Designing a nanobody against a Paenibacillus PRD domain

How can a nanobody grip a surface where oily side chains lie among acidic and basic ones? That is the problem on this largely helical face of a PRD domain-containing protein from Paenibacillus: burying hydrophobic groups helps, but burying a charge without a partner is costly. All structures and outcomes here are model predictions, and experiments might show different effects on binding.

Target sequence: MFNLNEVMEEIPQKTEASAEKLEIVQTLLTDLRLMSEDISLSIPHTKAVIIGIHLLAFLRRVDLDEYLPEIEPEMFEELSTESIELSKRLFSSYQFPPTRKLDDAEVFFLAVHFEAAKSN

Starting nanobody, the first lead: QVQLVESGGGLVQAGGSLRLSCAASGFSDVFINEWWYRQAPGKEREWVAAILDGDDFIWYADSVKGRFTISRDNAKNTVYLQMNSLKPEDTAVYYCNVMLENVDFPLSQYWGQGTQVTVSA

Modelled complex:
Amino acid sequence: MFNLNEVMEEIPQKTEASAEKLEIVQTLLTDLRLMSEDISLSIPHTKAVIIGIHLLAFLRRVDLDEYLPEIEPEMFEELSTESIELSKRLFSSYQFPPTRKLDDAEVFFLAVHFEAAKSN
Amino acid sequence: QVQLVESGGGLVQAGGSLRLSCAASGFSDVFINEWWYRQAPGKEREWVAAILDGDDFIWYADSVKGRFTISRDNAKNTVYLQMNSLKPEDTAVYYCNVMLENVDFPLSQYWGQGTQVTVSA
């Protein structure tokens, strides 16, 4: 399981982000660590840094009102229910702007990272 | 600036092969997710293949499984789509899409211009 302090120290070394966005990512990664422990998913340090960078990119998509490409429903069949539900659960802890809805593509691409962590 | 260069399209007889390339440039030390999709005239675009999260996750549409293979050459920042046993129904414009996960790129995804693949009976 990743160490939050070490991950949060590394993320700004790899990419630029405002203090506000880093604070949001720290909150989300805190929630993720607790949620993944609940389901006995061990997320290593390197995957947690990648997930943090992904969450920063998500926040940028929200700021720019941009969306990932639509995904086909059958693509979800390649992911475990566990990874999909973890993705949905994590996004439920994020407060979206009133003009932005969570879409299937965001659920899917975050879930891919959780699925990859299961094979570490 | 990020640039995508697609190549490898062309005209081929049924049963033939083509290899598509998507070369990405204008970035360094970024996490690349890449997928191919295609669009035939008068049809909705469809996902063909994806290589995500480094290459830990590879996906193929049912219509191409066993015939198409996606691969990555990290040294060249290039993703390949090897298309074997081509059929007339594979005729389409094929597009590369790349998602970069780095704040330095204000758009998180980039599209190629497309490359035409035509498979004659």
């Amino acid at each position: 399981m990743f160490n939050l302090n070490e991950v949060m120290e590394e993320i700004p070394q790899k990419t630029e982000a405002s203090a506000e966005k880093l604070e949001i990512v720290q909150t989300l990664l805190t929630d993720l660590r607790l949620m993944s422990e609940d389901i006995s998913l061990s997320i290593p340090h390197t995957k947690a840094v990648i997930i943090g960078i992904h969450l920063l990119a998500f926040l940028r998509r929200v700021d720019l009102d941009e969306y990932l490409p639509e995904i086909e429903p059958e693509m979800f069949e390649e992911l475990s229910t566990e990874s999909i539900e973890l993705s949905k659960r994590l996004f439920s802890s994020y407060q979206f702007p009133p003009t932005r809805k969570l879409d299937d593509a965001e659920v899917f691409f975050l879930a891919v990272h959780f699925e990859a962590a299961k094979s570490n | 600036q990020v640039q995508l260069v697609e190549s490898g399209g062309g005209l081929v007889q049924a049963g033939g092969s083509l290899r598509l390339s998507c070369a990405a440039s204008g970035f360094s030390d970024v996490f690349i997710n890449e997928w191919w999709y295609r669009q035939a005239p008068g049809k909705e675009r469809e996902w063909v293949a994806a290589i995500l999260d480094g290459d830990d996750f590879i996906w193929y549409a049912d219509s191409v499984k066993g015939r198409f293979t996606i691969s990555r050459d990290n040294a060249k920042n290039t993703v390949y789509l090897q298309m074997n046993s081509l059929k007339p129904e594979d005729t389409a414009v094929y597009y590369c899409n790349v998602m970069l996960e780095n704040v330095d790129f204000p758009l998180s995804q980039y599209w190629g211009q497309g490359t035409q693949v035509t498979v004659s009976a």

Numbering runs sequentially along each chain, without an antibody scheme. Mutations are always in the binder.

Step 1. Q: What does I32L/G54V do, when neither Ile32 in CDR1 nor Gly54 in CDR2 steadily touches the target? A: The ranking is essentially unchanged, and the starting design stays. Leu32 makes no lasting contact, Val54 rests on target His113, and binder Asp55 replaces Asp56 as the partner of target Lys47.

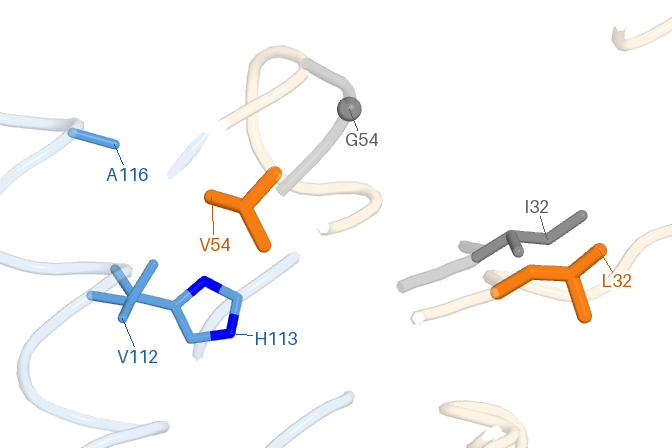
G54V and I32L with target Val112, His113 and Ala116; close-ups show old side chains gray, new ones orange and target residues blue. Each close-up shows one of several predicted models, with close polar atoms joined by dashes; the text goes by what most predictions agree on, which may be fewer bonds.

Step 2. Q: Binder Asp53 bonds to target Lys47 and His113, while Phe57 lies against target Leu79 and Val112. How does D53P/F57S fare? A: It ranks lower, with no reliable docking. Losing a salt bridge or an aromatic cover for hydrophobic residues could each explain that.

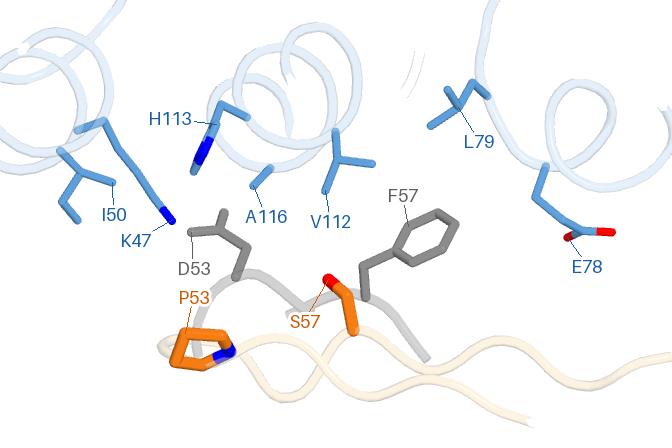
F57S and D53P, laid onto the earlier pose, near target Lys47, Leu79, Val112 and His113.

Step 3. Q: What about L52I/S108D, where Leu52 touches target Phe109 and Val112, and Ser108 in CDR3 hydrogen-bonds to target Arg61? A: It ties with the current lead, which stays. Ile52 keeps the same neighbors, and Asp108 forms a salt bridge with Arg61, perhaps merely trading one polar contact for another.

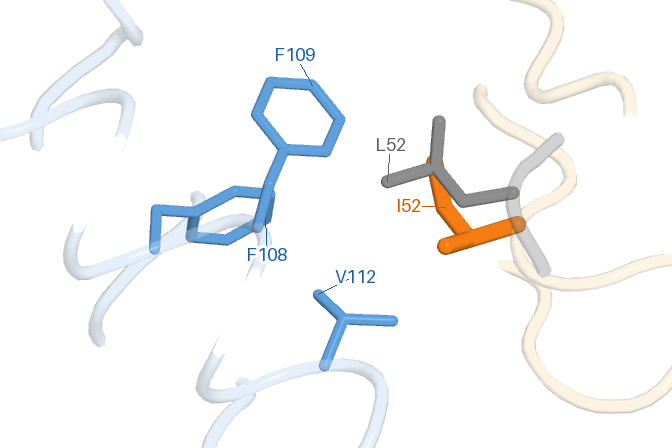
L52I beside target Phe108, Phe109 and Val112.

Step 4. Q: The backbone of binder Pro106 hydrogen-bonds to target Arg60, near the Ser108 bond to target Arg61. What follows from P106V/S108V? A: The design ranks lower, and its placement is uncertain. Valine cannot replace serine's hydroxyl, and removing proline may reshape the loop.

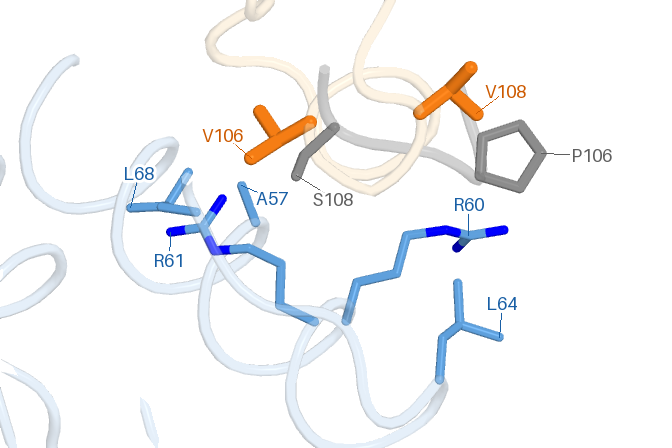
P106V and S108V, laid onto the earlier pose, near target Arg60 and Arg61.

Step 5. Q: How does F105G/Q109E compare, given that Phe105 only grazes target Arg60, while Gln109 bonds to the backbone of target Tyr67 and touches Pro69? A: Lower, without a dependable pose. Glycine may loosen the loop, and glutamate lacks glutamine's hydrogen-bond donor.

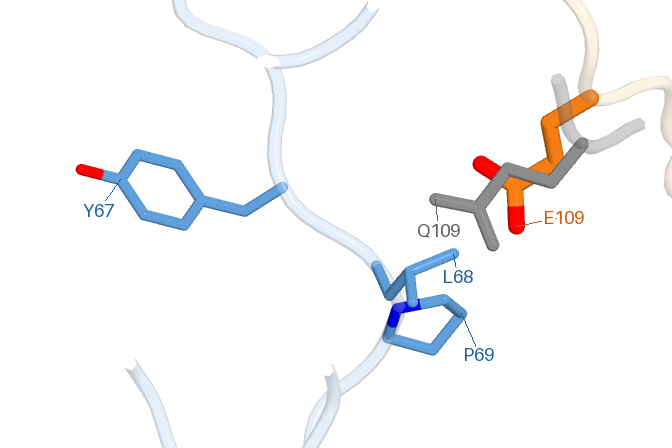
Q109E beside target Tyr67, Leu68 and Pro69.

Step 6. Q: What if P106D/S108F replaces the proline and serine that bond to target Arg60 and Arg61? A: This pair ranks lower, and no clear binding mode emerges. An acid might suit the arginines, but altered loop geometry or phenylalanine's bulk may outweigh that.

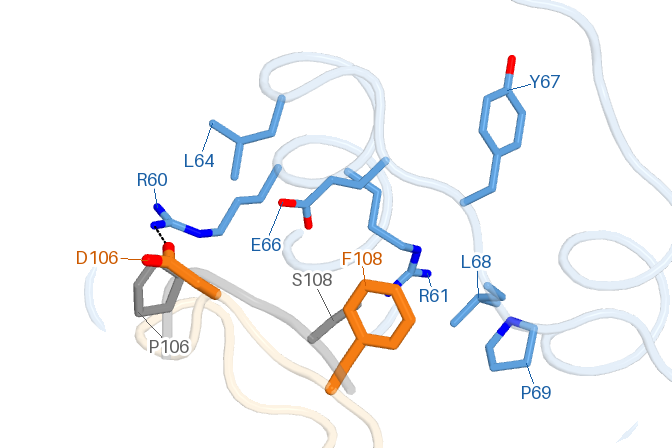
S108F and P106D near target Arg60, Arg61 and Glu66.

Step 7. Q: Binder Asn102 hydrogen-bonds to target Thr15, and Phe105 brushes target Arg60. Does N102Y/F105I matter? A: The rank hardly moves, so neither mutation is kept. Tyr102 leans on target Lys14, Thr15 and Ile53, and the Ile105 backbone bonds to Arg60. The new packing may offset the lost bond to Thr15.

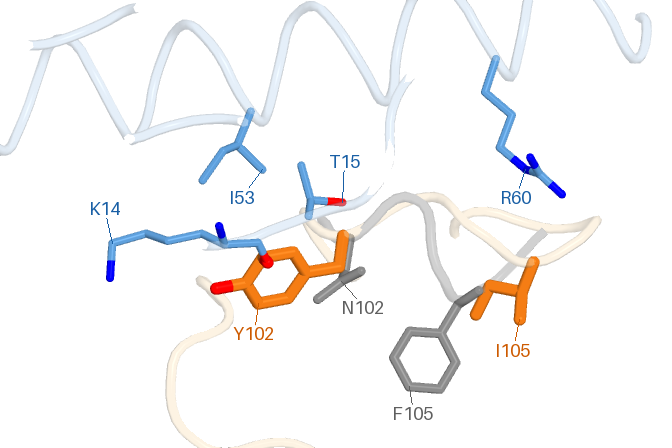
N102Y and F105I with target Lys14, Thr15, Ile53 and Arg60.

Step 8. Q: What comes of F57G/P106A, at the ring covering target Leu79 and Val112 and the proline bonded to target Arg60? A: A lower rank and no trustworthy pose. Stripping away the ring is a plausible cause, though the proline change may contribute.

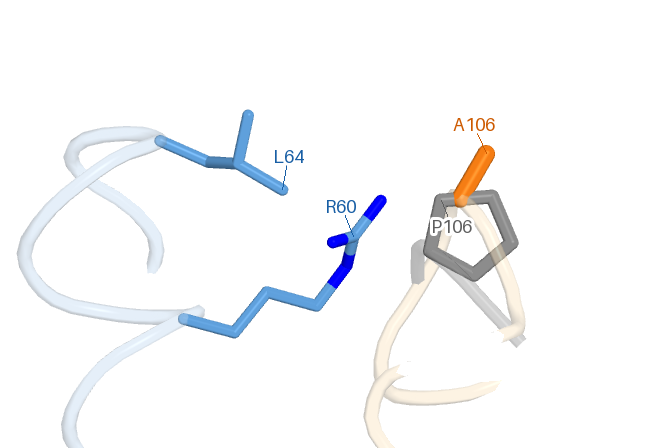
P106A near target Arg60 and Leu64.

Step 9. Q: With binder Phe105 skimming target Arg60 and Leu107 resting on target Glu66, where does F105S/L107R land? A: Level with the current lead, which remains. Arg107 pairs with Glu66, and the Ser105 backbone bonds to Arg60. Water may compete for that salt bridge, leaving little net gain.

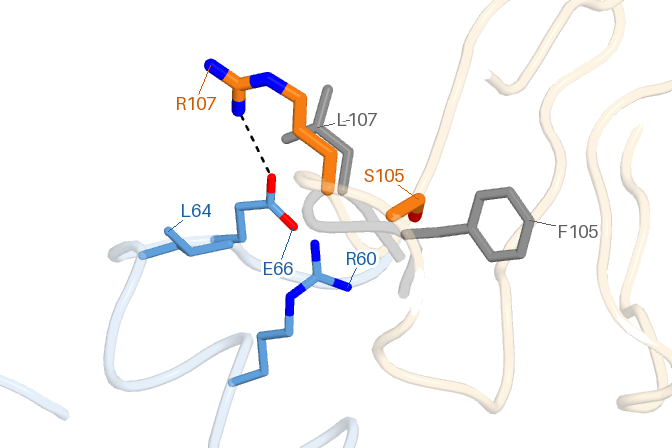
L107R and F105S with target Arg60, Leu64 and Glu66.

Step 10. Q: Binder Gly54 has no stable contact, and Glu101 hydrogen-bonds to target His54. What is the effect of G54V/E101D? A: It ranks much higher and becomes the current lead. Val54 covers target Val112 and His113, the shorter Asp101 keeps the His54 bond, and binder Asp55 takes over target Lys47. Binder Phe57 trades target Leu79 for Glu115. Since G54V belonged to a tie in step 1, the shorter acid or the combination may be responsible.

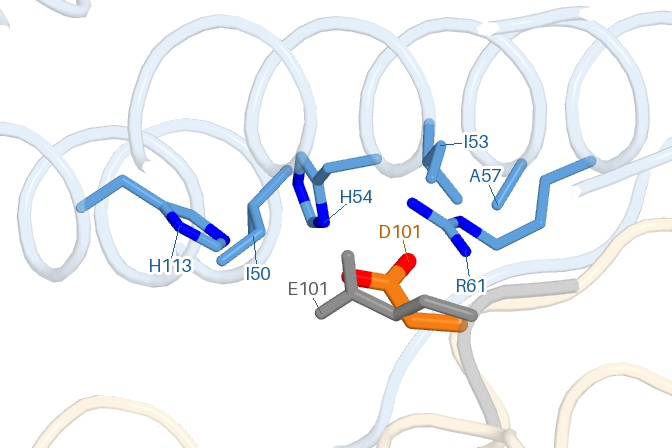
E101D among target His54, Ala57 and Arg61.

Step 11. Q: What happens with L52I/M99I, where Leu52 meets target Phe109 and Val112, and Met99 meets target Leu68 and Phe109? A: The variant ranks lower. Both isoleucines keep those contacts and Ile99 adds target Pro69, but binder Val54 loses target Val112. Branching near the backbone may fit less well here, although L52I was tolerated in step 3.

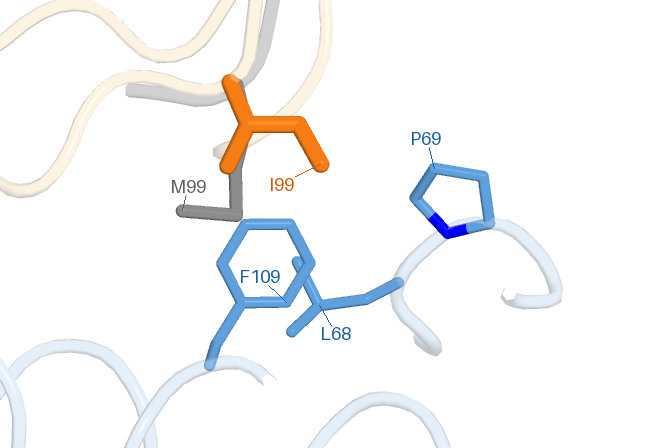
M99I against target Leu68, Pro69 and Phe109.

Step 12. Q: How about L52F/Q109M, changing the leucine on target Phe109 and Val112 and the glutamine bonded to the backbone of target Tyr67? A: The rank drops sharply, and the binder shifts. Phe52 meets target Phe108 and Phe109, Met109 touches target Pro69 without the hydrogen bond, and binder Val54 leaves target Val112 and His113. The larger ring may pry CDR2 away, or the missing bond may matter.

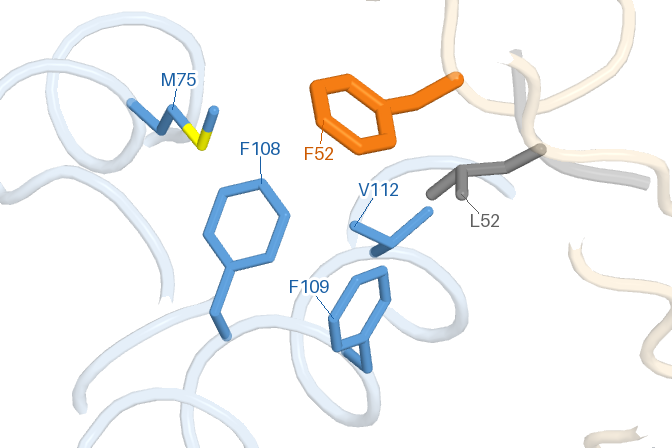
L52F among target Met75, Phe108, Phe109 and Val112.

Step 13. Q: In the current lead, Asp55 pairs with target Lys47 and touches Ala116, while Ser108 bonds to target Glu66. What does D55N/S108N bring? A: A lower ranking. Asn108 still bonds to Glu66 and touches target Arg61, but neutral Asn55 keeps only Ala116. The bridge from binder Lys65 to target Glu78 also disappears, so weaker charge pairing is a plausible reason.

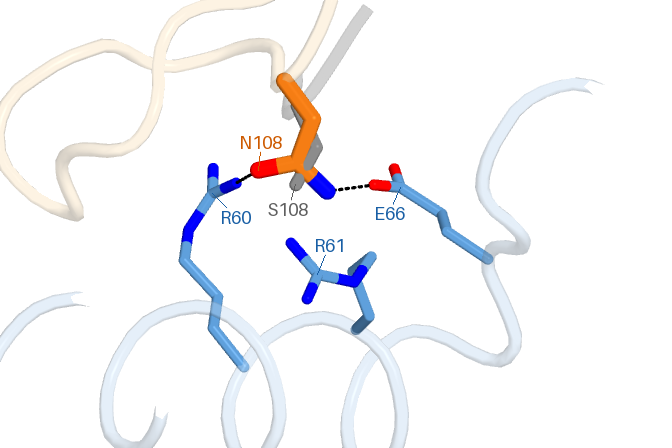
S108N near target Arg60, Arg61 and Glu66.

Step 14. Q: Binder Ile32 makes no lasting contact, and the Pro106 backbone bonds to target Arg60. How does I32L/P106G do? A: It ranks higher and is carried forward as the current lead. Leu32 stays off the interface and Gly106 only brushes Arg60. Binder Leu107 settles on target Glu66 and Leu68, while Asp101 loses its bond to target His54. Glycine may permit a turn unavailable to the valine, aspartate and alanine tried earlier, but none of these mutations was tested alone.

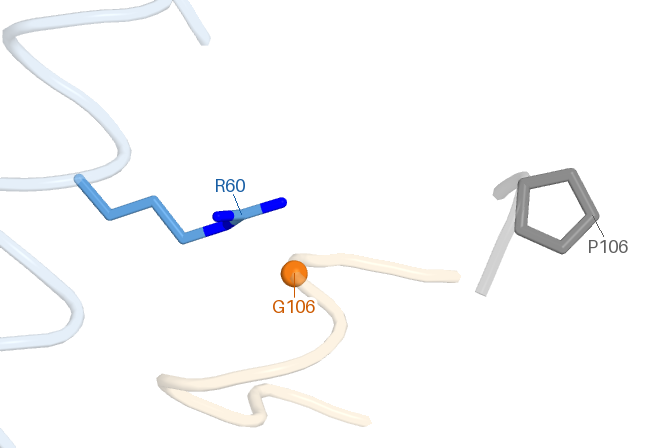
P106G beside target Arg60, with the old binder laid onto the new pose.

Step 15. Q: Neither Asp29 nor Ser108 steadily touches the target in the current lead. What does D29G/S108N change? A: The design ranks far lower. Neither new residue makes steady contact; binder Trp59 loses target Val112, and Asp101 regains its bond to target His54. These contacts do not explain so large a fall.

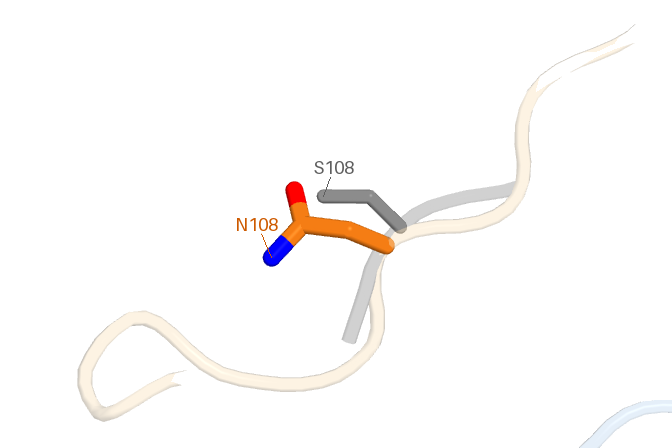
The S108N mutation, with no target residue close enough to draw.

Step 16. Q: Binder Phe57 now lies across target Val112, Glu115 and Ala116, and Asn102 grazes target Arg60. What results from F57R/N102G? A: A steep fall in rank and a shifted pose. Arg57 only skims those residues, while the Gly102 backbone bonds to target Thr15. Salt bridges from binder Lys65 and Asp101 to target Glu78 and Arg61 vanish. Arginine seems a poor substitute for a flat hydrophobic ring, even beside a glutamate.

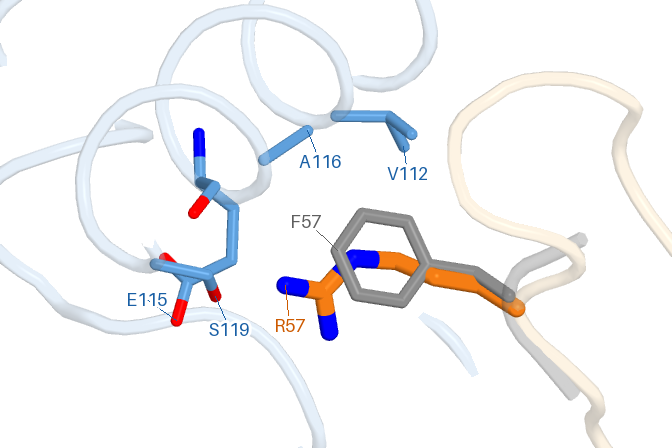
F57R near target Val112, Glu115 and Ala116.

Step 17. Q: And F57R/L107E, which changes that same ring along with the leucine on target Glu66 and Leu68? A: This too ranks far lower. Arg57 again makes only glancing contact, and Glu107 abandons the leucine's neighbors, just brushing target Arg60. The repeat casts suspicion on F57R, though Glu66 may also repel the new acid.

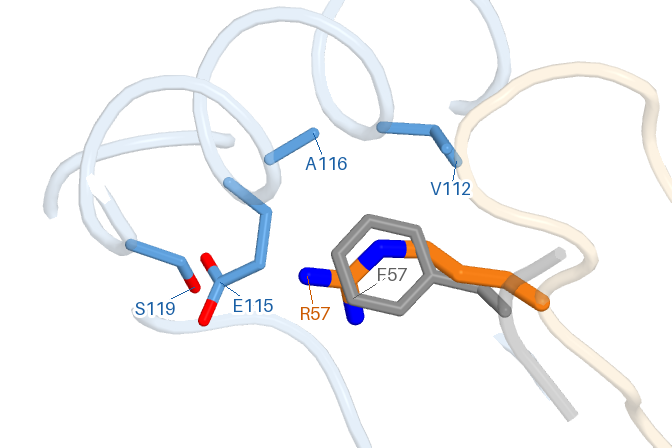
F57R with target Val112, Glu115, Ala116 and Ser119.

Step 18. Q: What does D56G/S108N do, given that Asp56 and Ser108 both lack stable target contacts? A: It ranks much lower, and the binder moves. Gly56 makes no steady contact and Asn108 touches target Arg61, while binder Val54 and Asp55 lose their packing on target Val112, His113 and Ala116. Glycine may unsettle CDR2, but every variant carrying S108N ranks lower, so it is also suspect.

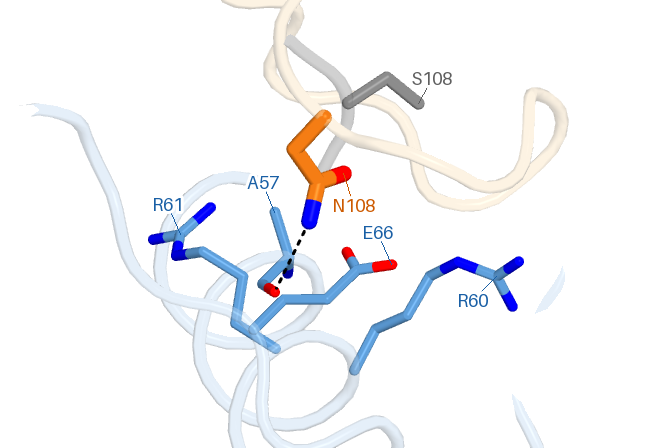
S108N near target Arg60, Arg61 and Glu66, with the old binder laid onto the new pose.

The best design comes from step 14 and carries I32L/G54V/E101D/P106G. It ranks far higher than the start, with a confidently predicted interface.

Final sequence: QVQLVESGGGLVQAGGSLRLSCAASGFSDVFLNEWWYRQAPGKEREWVAAILDVDDFIWYADSVKGRFTISRDNAKNTVYLQMNSLKPEDTAVYYCNVMLDNVDFGLSQYWGQGTQVTVSA

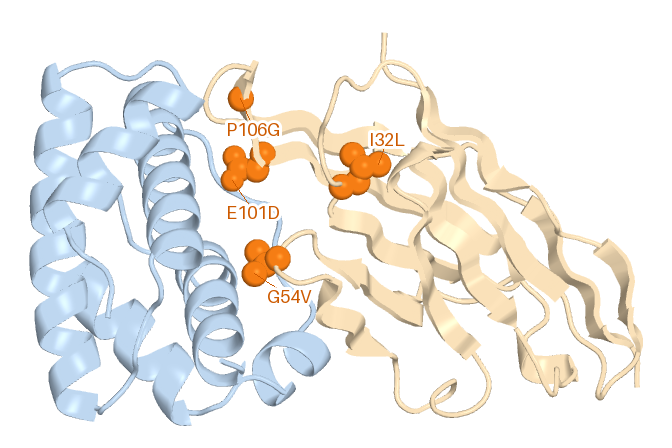
The final complex, with the target pale blue, the binder pale orange and side chains that differ from the start as orange spheres.

What does this target want? The predictions favor hydrophobic cover for its Met75, Phe108, Phe109 and Val112, supplied by binder Trp35, Trp47, Leu52, Val54, Phe57 and Trp59. Binder Met99 and Leu107 extend that cover to target Leu68, and Val103 lies on target Leu56 and Ala57. Around this packing, they favor matched charges: binder Asp55 with target Lys47, the short Asp101 with target Arg61, and binder Lys65 with target Glu78. Glycine at binder position 106 appears to suit the CDR3 turn.

Because mutations come in pairs, individual blame is tentative. Still, the predictions argue against replacing binder Phe57 with a small or charged residue, enlarging Leu52, neutralizing Asp55, giving up Gln109, putting asparagine at 108, or introducing glycine at 29 or 56. Adding a salt bridge is not in itself enough to raise the rank.